Designing a minibinder against a ThiS family protein

A protein surface rich in glycine poses an awkward chemical problem: it offers few side chains to grip, and its exposed backbone gives up hydrogen bonds to water when covered. The site on this target, a ThiS family protein from Methanomassiliicoccales, mixed such loops with strands, short helical stretches and a flexible tail.

Target sequence: MTKVLFRTYGHPTHLVGGGQMDIEFPGVTVKDLLDELIKTFGDPMRKILYPKDGKFSEMLYVLINGSNMSYLDGLSSRLKDGDVVAVLPITAGG

Starting binder, a helical protein of 86 residues: MSKKEQIKEILKSYVEKFGGDYEAFMKDRDSIVELAKEIAKVDKDKAYFALDVFTADVVRSIGAGEKVLNLLQNFQDIFLEEIKKQ

Structure prediction before any mutation:
Amino acid sequence: MTKVLFRTYGHPTHLVGGGQMDIEFPGVTVKDLLDELIKTFGDPMRKILYPKDGKFSEMLYVLINGSNMSYLDGLSSRLKDGDVVAVLPITAGG
Amino acid sequence: MSKKEQIKEILKSYVEKFGGDYEAFMKDRDSIVELAKEIAKVDKDKAYFALDVFTADVVRSIGAGEKVLNLLQNFQDIFLEEIKKQ
Repeated sequence: MTKVLFRTYGHPTHLVGGGQMDIEFPGVTVKDLLDELIKTFGDPMRKILYPKDGKFSEMLYVLINGSNMSYLDGLSSRLKDGDVVAVLPITAGG
Repeated sequence: MSKKEQIKEILKSYVEKFGGDYEAFMKDRDSIVELAKEIAKVDKDKAYFALDVFTADVVRSIGAGEKVLNLLQNFQDIFLEEIKKQ
């Protein structure tokens, strides 16, 4: 189990309440974290993270300790205990 | 002008009152409360759209370092608390 501080800004905060939470999940990757979020918060979270089937949202940043995952290994980027993972909007969708 | 466009203009006007200084705006509780009231008058159900727009503008303008993320959390907490009262 990996434990991270998960922080949300903008629309996802509607689901998370308070905008941050500690989350413990099986596995080590960003993908594994997002799977646990979907398990916890259901289809509304899935639609925010994956508005197109199998494709992570083009409207969100995921930062790992301040670094955009797109400059690492994307969804395969590895997390460790105590990491801070923030999900933020890139832009409002018009 | 659509409600989304009105919200974008309101957000712009509040940042402009602070000379484009996002950090100063996010520290001013009274201005955040007044923004929330004005957004709610347009469409309370677009509160999260407003947060998306503002957050994206902040990150684009001044980045997403720890200080900025903490200010955004403070802004978001105050903004949403006031929206609930409306």

Every structure and binding outcome here came from computation, and none from measurement. A script chose the mutations, and each design was compared with the best so far, called the working design.

1. The first design put histidine in place of Tyr48, serine in place of Leu51, phenylalanine in place of Asp52 and leucine in place of Ala56, all on the binder's fourth helix. Together they sharply decreased predicted affinity. Tyr48 had rested against the target's His11, Thr13 and His14, Asp52 had hydrogen-bonded to the His11 backbone, and Ala56 had touched Thr91. No reliable complex emerged, and no single mutation could be blamed.

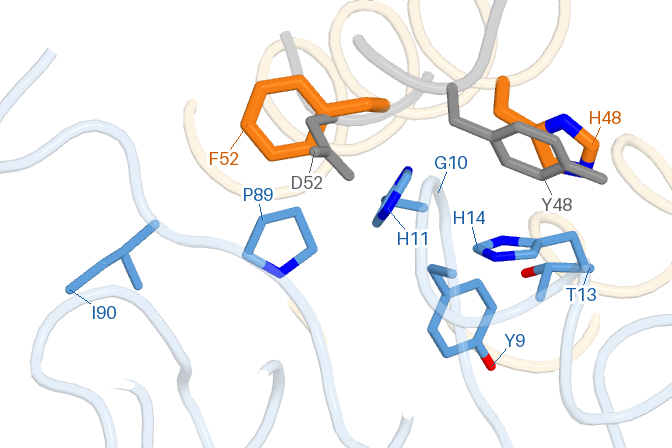
Phenylalanine for Asp52 and histidine for Tyr48 near the target's His11, His14 and Pro89, with old side chains gray, new ones orange and target residues blue. These views use one predicted model apiece and draw its polar contacts as dashes; the text counts only contacts that most of the models share.

2. With phenylalanine in place of Tyr48, the binder's affinity was expected to hold steady. The new ring met the same target residues, His11, Thr13 and His14, suggesting that the hydroxyl contributed little. The starting sequence remained the working design.

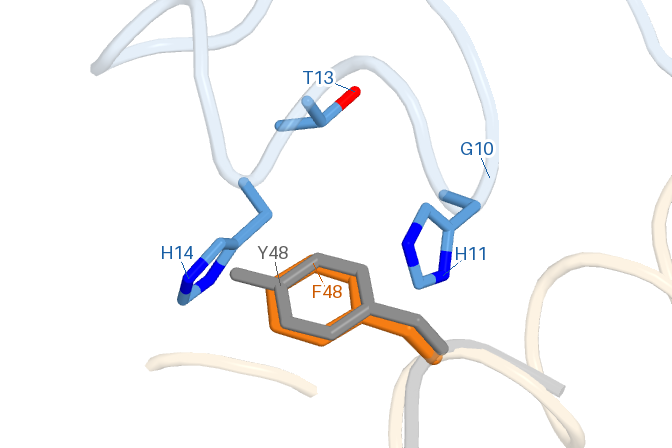
Phenylalanine for Tyr48, with the target's His11, Thr13 and His14.

3. This mutant carried valine in place of Phe49, glutamine in place of Ala56, methionine in place of Leu69 and phenylalanine in place of Leu80; its predicted binding was greatly diminished. The original residues had touched the target's Ala92, Thr91, Tyr9 and, faintly, Thr13, respectively. The mutant could not be placed reliably, so the cause stayed unclear.

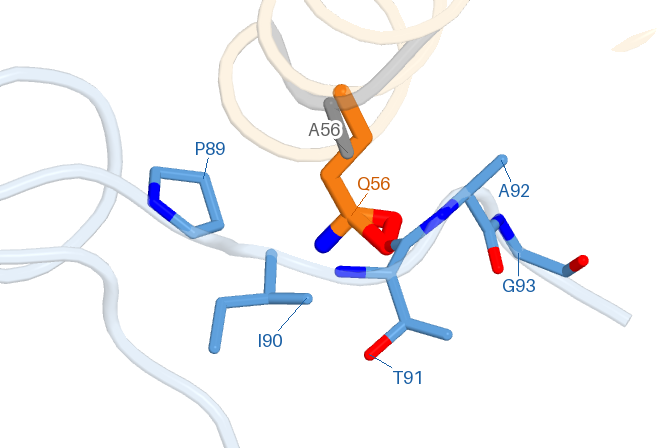
Glutamine for Ala56, with the target's Pro89 through Gly93.

4. Isoleucine in place of Thr55, together with glutamine in place of Glu66, increased predicted affinity. Threonine had touched only the target's Pro89, whereas isoleucine also reached Tyr9, plausibly because a larger, nonpolar side chain suited those rings. The binder's Gln66, on the fifth helix, only grazed the target's Arg7. This design could not separate the mutations, and both entered the working design.

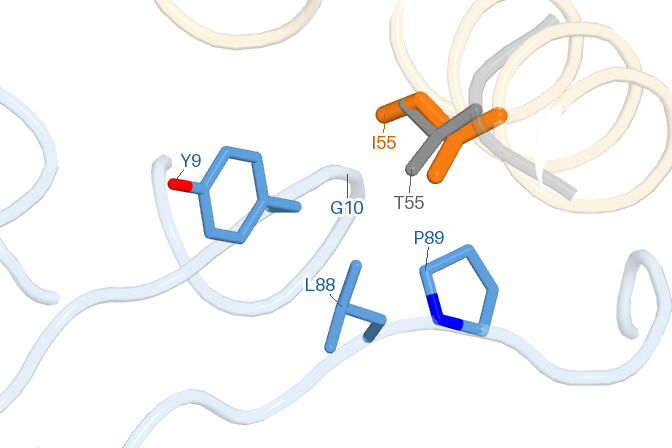
Isoleucine for Thr55, with the target's Tyr9, Leu88 and Pro89.

5. Given phenylalanine in place of Leu69 and arginine in place of Gln73, the binder's affinity was expected to fall steeply. Phe69 kept the backbone hydrogen bond to the target's Tyr9 and touched more of the surrounding surface. Arg73 traded glutamine's hydrogen bonds to the target's Arg7 and Gln20 for bonds to nearby backbone, but brought a positive charge close to Arg7. Repulsion was a likely cost, although crowding by Phe69 could not be excluded.

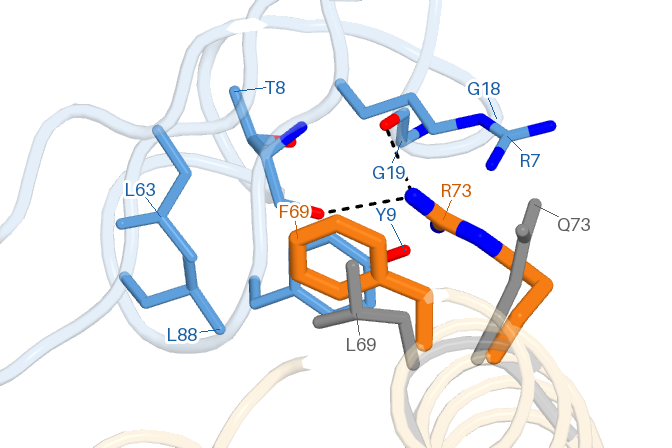
Phenylalanine for Leu69 and arginine for Gln73, with the target's Arg7, Tyr9, Leu63 and Leu88.

6. The next mutant had methionine in place of Ala56 and glutamate in place of Gln76; modelled binding was much weakened. Ala56 had sat against the target's Ile90 and Thr91, while Gln76 had hydrogen-bonded to Thr13 and the backbone of Thr8 and Gly10. No dependable complex was obtained. Glutamate cannot donate hydrogen bonds as an amide does, and methionine needs more room than alanine, so either might have been responsible.

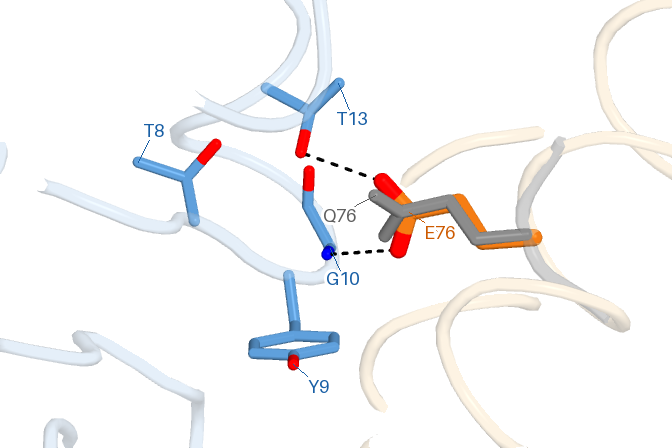
Glutamate for Gln76, with the target's Thr8, Tyr9, Gly10 and Thr13.

7. On its own, tyrosine in place of Gln76 drastically decreased predicted affinity. Again the binder found no convincing position on the target. A bulky ring with a hydroxyl probably could not reproduce the compact amide's bonds to the target's Thr8, Gly10 and Thr13.

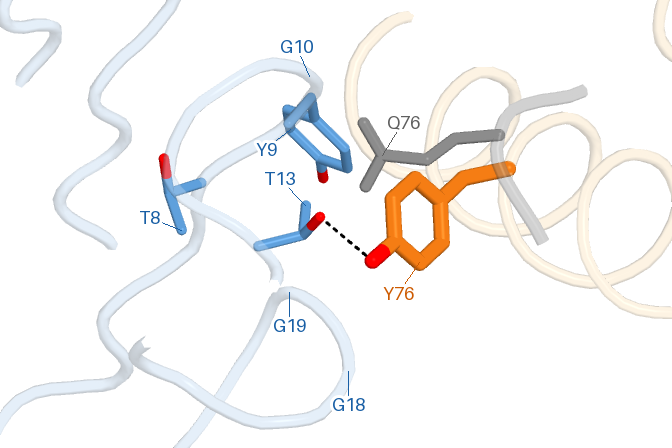
Tyrosine for Gln76, with the target's Thr8 through Gly10 and Thr13.

8. With phenylalanine in place of Gln73, affinity was expected to rise. Glutamine's hydrogen bonds to the target's Arg7 and Gln20 gave way to a ring lying against Arg7, Tyr9, Gly19 and Gln20. Aromatic faces can settle on arginine and on the flat backbone around glycine, which may explain why this polar-looking patch welcomed one. The binder's Asp52 also gained a hydrogen bond to His11. Phe73 joined the working design.

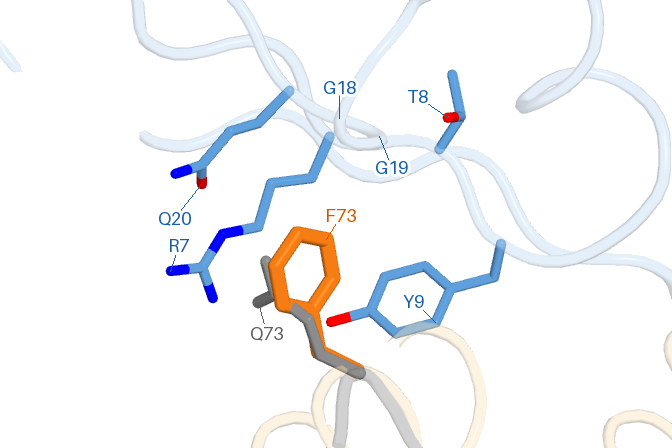
Phenylalanine for Gln73, with the target's Arg7, Tyr9, Gly19 and Gln20.

9. Another mutant had phenylalanine in place of Leu51; its predicted binding was severely diminished. Leucine had only brushed the target's Gly10, and the ring made fuller contact. However, the binder's Tyr48 lost touch with Thr13, Asp52 with Ala92, and Val59 with the target's Tyr61. The extra bulk may have nudged the fourth helix out of position.

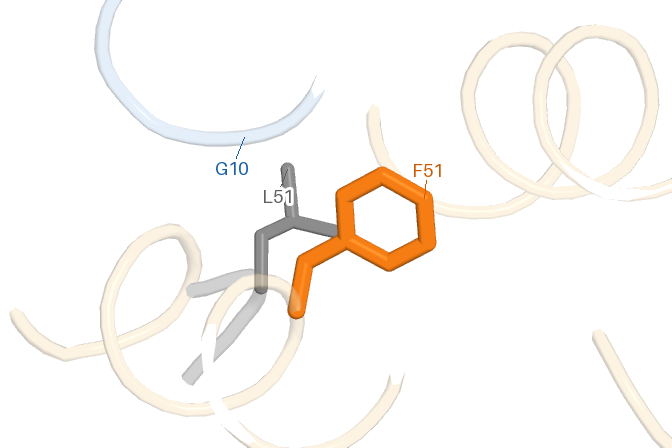
Phenylalanine for Leu51, with the target's Gly10.

10. Threonine in place of Ile55, restoring the starting residue, greatly decreased predicted affinity. The side chain still met the target's Pro89 but no longer reached Tyr9, and the binder's Val59 lost the target's Tyr61. Since Gln66 remained, this reversal pointed to isoleucine as the likely source of the gain in design 4.

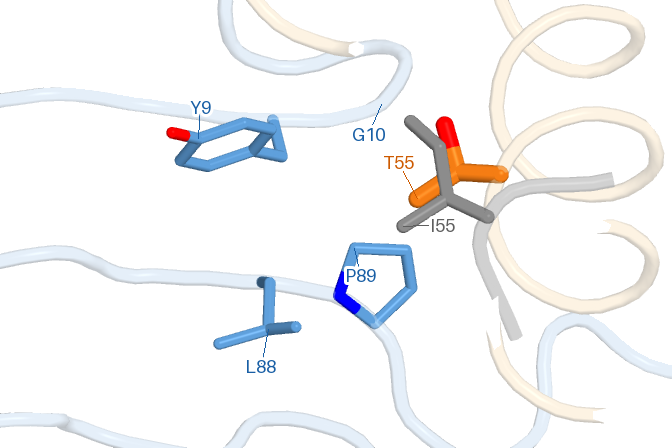
Threonine for Ile55, with the target's Tyr9, Leu88 and Pro89.

11. When the binder carried threonine in place of Ile55 along with tyrosine in place of Phe73, its computed affinity fell a long way. Thr55 touched the target's Leu88 and Pro89 but again missed Tyr9. Tyr73 added a hydrogen bond to the Gly18 backbone while losing Arg7. Threonine alone had already caused a large drop, so tyrosine could be judged only as failing to offset it.

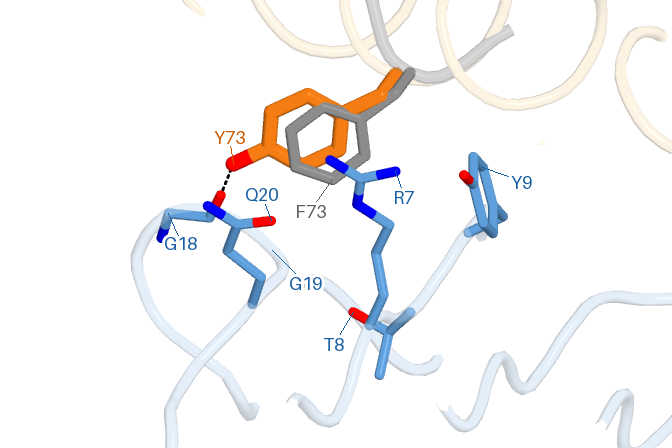
Tyrosine for Phe73, with the target's Arg7, Tyr9 and Gly18 through Gln20.

12. This mutant combined leucine in place of Phe25, proline in place of Ser61, glycine in place of Ile62 and lysine in place of Glu81; predicted binding was enhanced. None of the old residues had made lasting contact with the target, nor did Leu25 or Lys81. In the loop between the fourth and fifth helices, however, the backbones of Pro61 and Gly62 now hydrogen-bonded to the target's Asn68, and the binder's Ala64 paired backbone to backbone with the target's Gly66. Proline restricts a chain and glycine permits unusual turns, so they may have reshaped the loop, though neither was tested alone. All four mutations entered the working design.

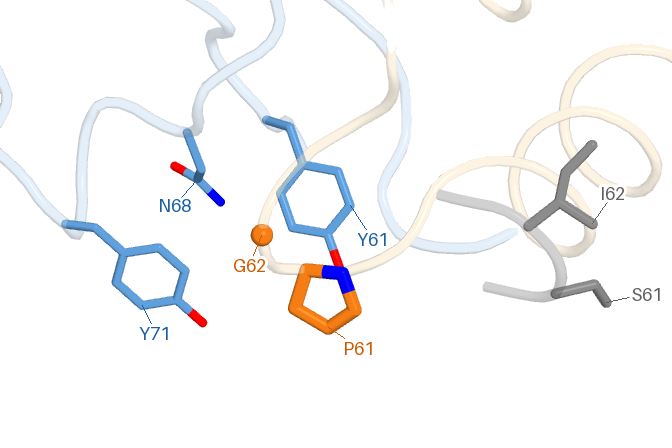
Glycine for Ile62 and proline for Ser61, with the target's Tyr61, Asn68 and Tyr71 and the old binder laid onto the new pose.

13. Isoleucine in place of Val59, with lysine in place of Arg60, left predicted affinity essentially unaltered. Like valine, Ile59 leaned on the target's Tyr61 and Leu88, and Lys60 skimmed Tyr61 as arginine had. Both loop positions kept their chemical character, and neither mutation was carried forward.

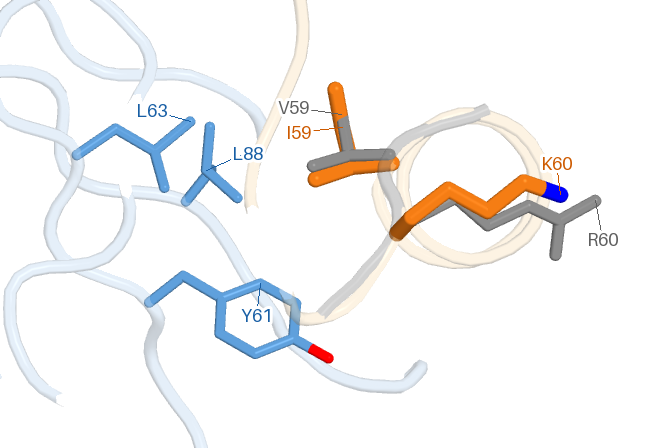
Isoleucine for Val59 and lysine for Arg60, with the target's Tyr61, Leu63 and Leu88.

14. With histidine in place of Tyr48, affinity was expected to fall. Tyrosine had covered the target's Gly10, His11 and His14, but histidine reached only His11. Given the earlier tolerance of phenylalanine, this position seemed to need a larger, less polar ring than histidine's.

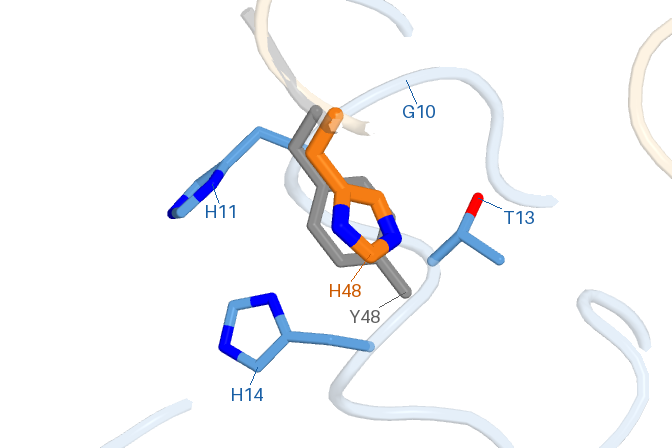
Histidine for Tyr48, with the target's Gly10, His11 and His14.

15. The mutant with serine in place of Ala64 had its predicted binding preserved. The hydrogen bond to the target's Gly66 persisted, as suited a bond made through the backbone, which either small residue could supply. The working design kept alanine.

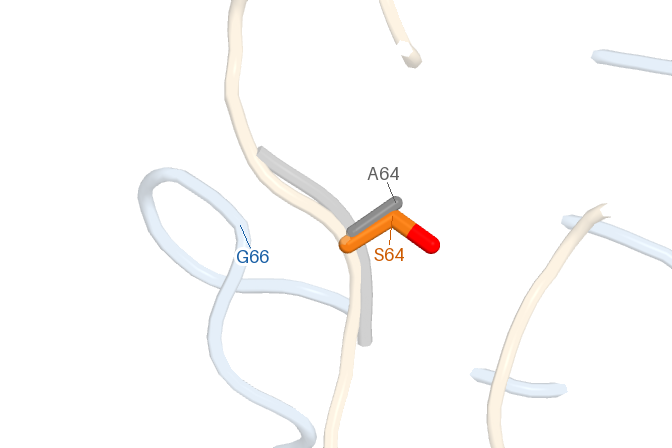
Serine for Ala64, with the target's Gly66.

16. Alanine in place of Gln76 sharply decreased predicted affinity. The methyl group made no sustained contact, forfeiting the hydrogen bonds to the target's Thr8, Gly10 and Thr13, and the binder's Leu69 side chain slipped off Tyr9. With small and large replacements both faring poorly, the amide's bonding pattern appeared to be what mattered.

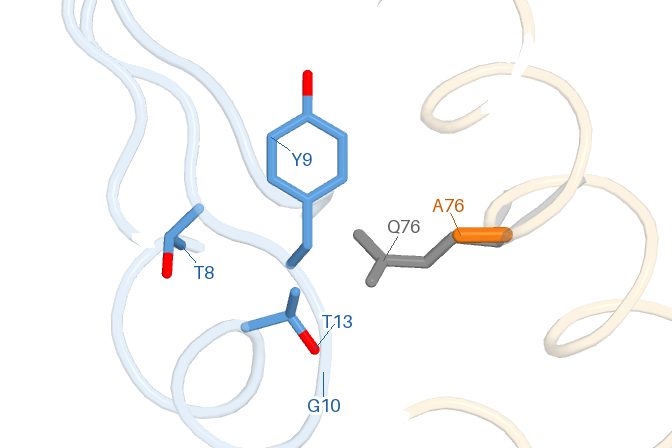
Alanine for Gln76, with the target's Thr8, Tyr9, Gly10 and Thr13.

17. Given phenylalanine in place of Asp52 and aspartate in place of Gly62, the binder's affinity was expected to drop steeply. No trustworthy complex was found. Phenylalanine could not supply aspartate's hydrogen bonds to the target's His11, and Asp62 might have strained the loop beside the target's Asn68. Phe52 had also appeared in design 1, but never alone, so its role remained uncertain.

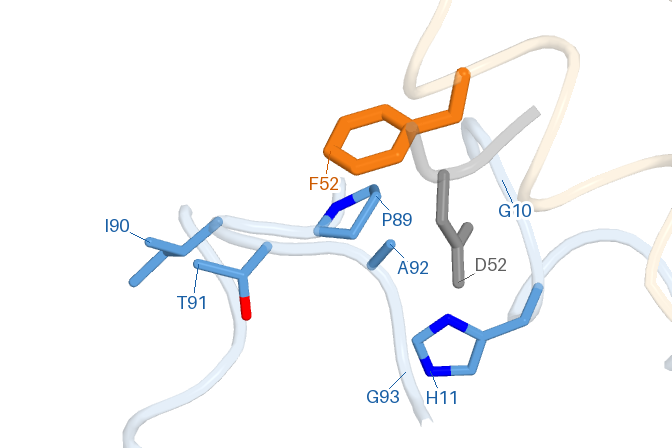
Phenylalanine for Asp52, with the target's His11 and Pro89 through Gly93 and the variant laid onto the earlier design's pose.

Design 12 was the best overall, with a confidently modelled interface and far stronger predicted binding than the start. It carried Leu25, Ile55, Pro61, Gly62, Gln66, Phe73 and Lys81.

Final binder sequence: MSKKEQIKEILKSYVEKFGGDYEALMKDRDSIVELAKEIAKVDKDKAYFALDVFIADVVRPGGAGQKVLNLLFNFQDIFLKEIKKQ

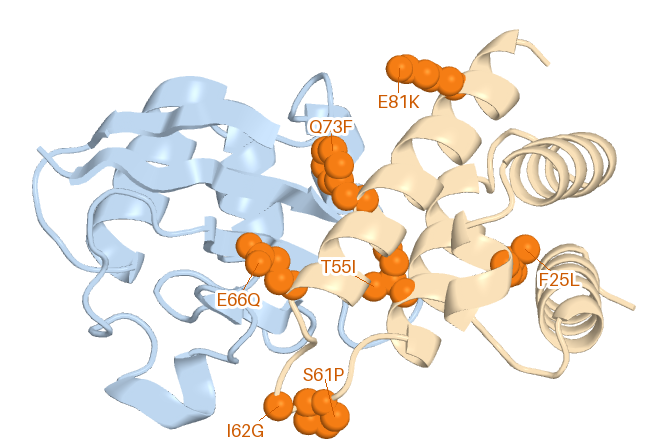
The final complex, with the target pale blue, the binder pale orange and side chains that differ from the start as orange spheres.

For this target, the predictions favored nonpolar side chains around its Tyr9: isoleucine at binder position 55 and phenylalanine at 73, alongside the retained Leu69 and Leu72. They favored glutamine at 76 for the target's Thr8, Gly10 and Thr13, and tyrosine or phenylalanine at 48 for its histidines. Valine or isoleucine served at 59. Less certainly, since the mutations came in groups, they favored keeping Asp52 against the target's His11, a small residue at 56, and a Pro61–Gly62 loop offering backbone to the target's Asn68 and Gly66. They argued against threonine at 55, histidine at 48, phenylalanine at 51, replacing Gln76 and, tentatively, placing positive charge beside the target's Arg7.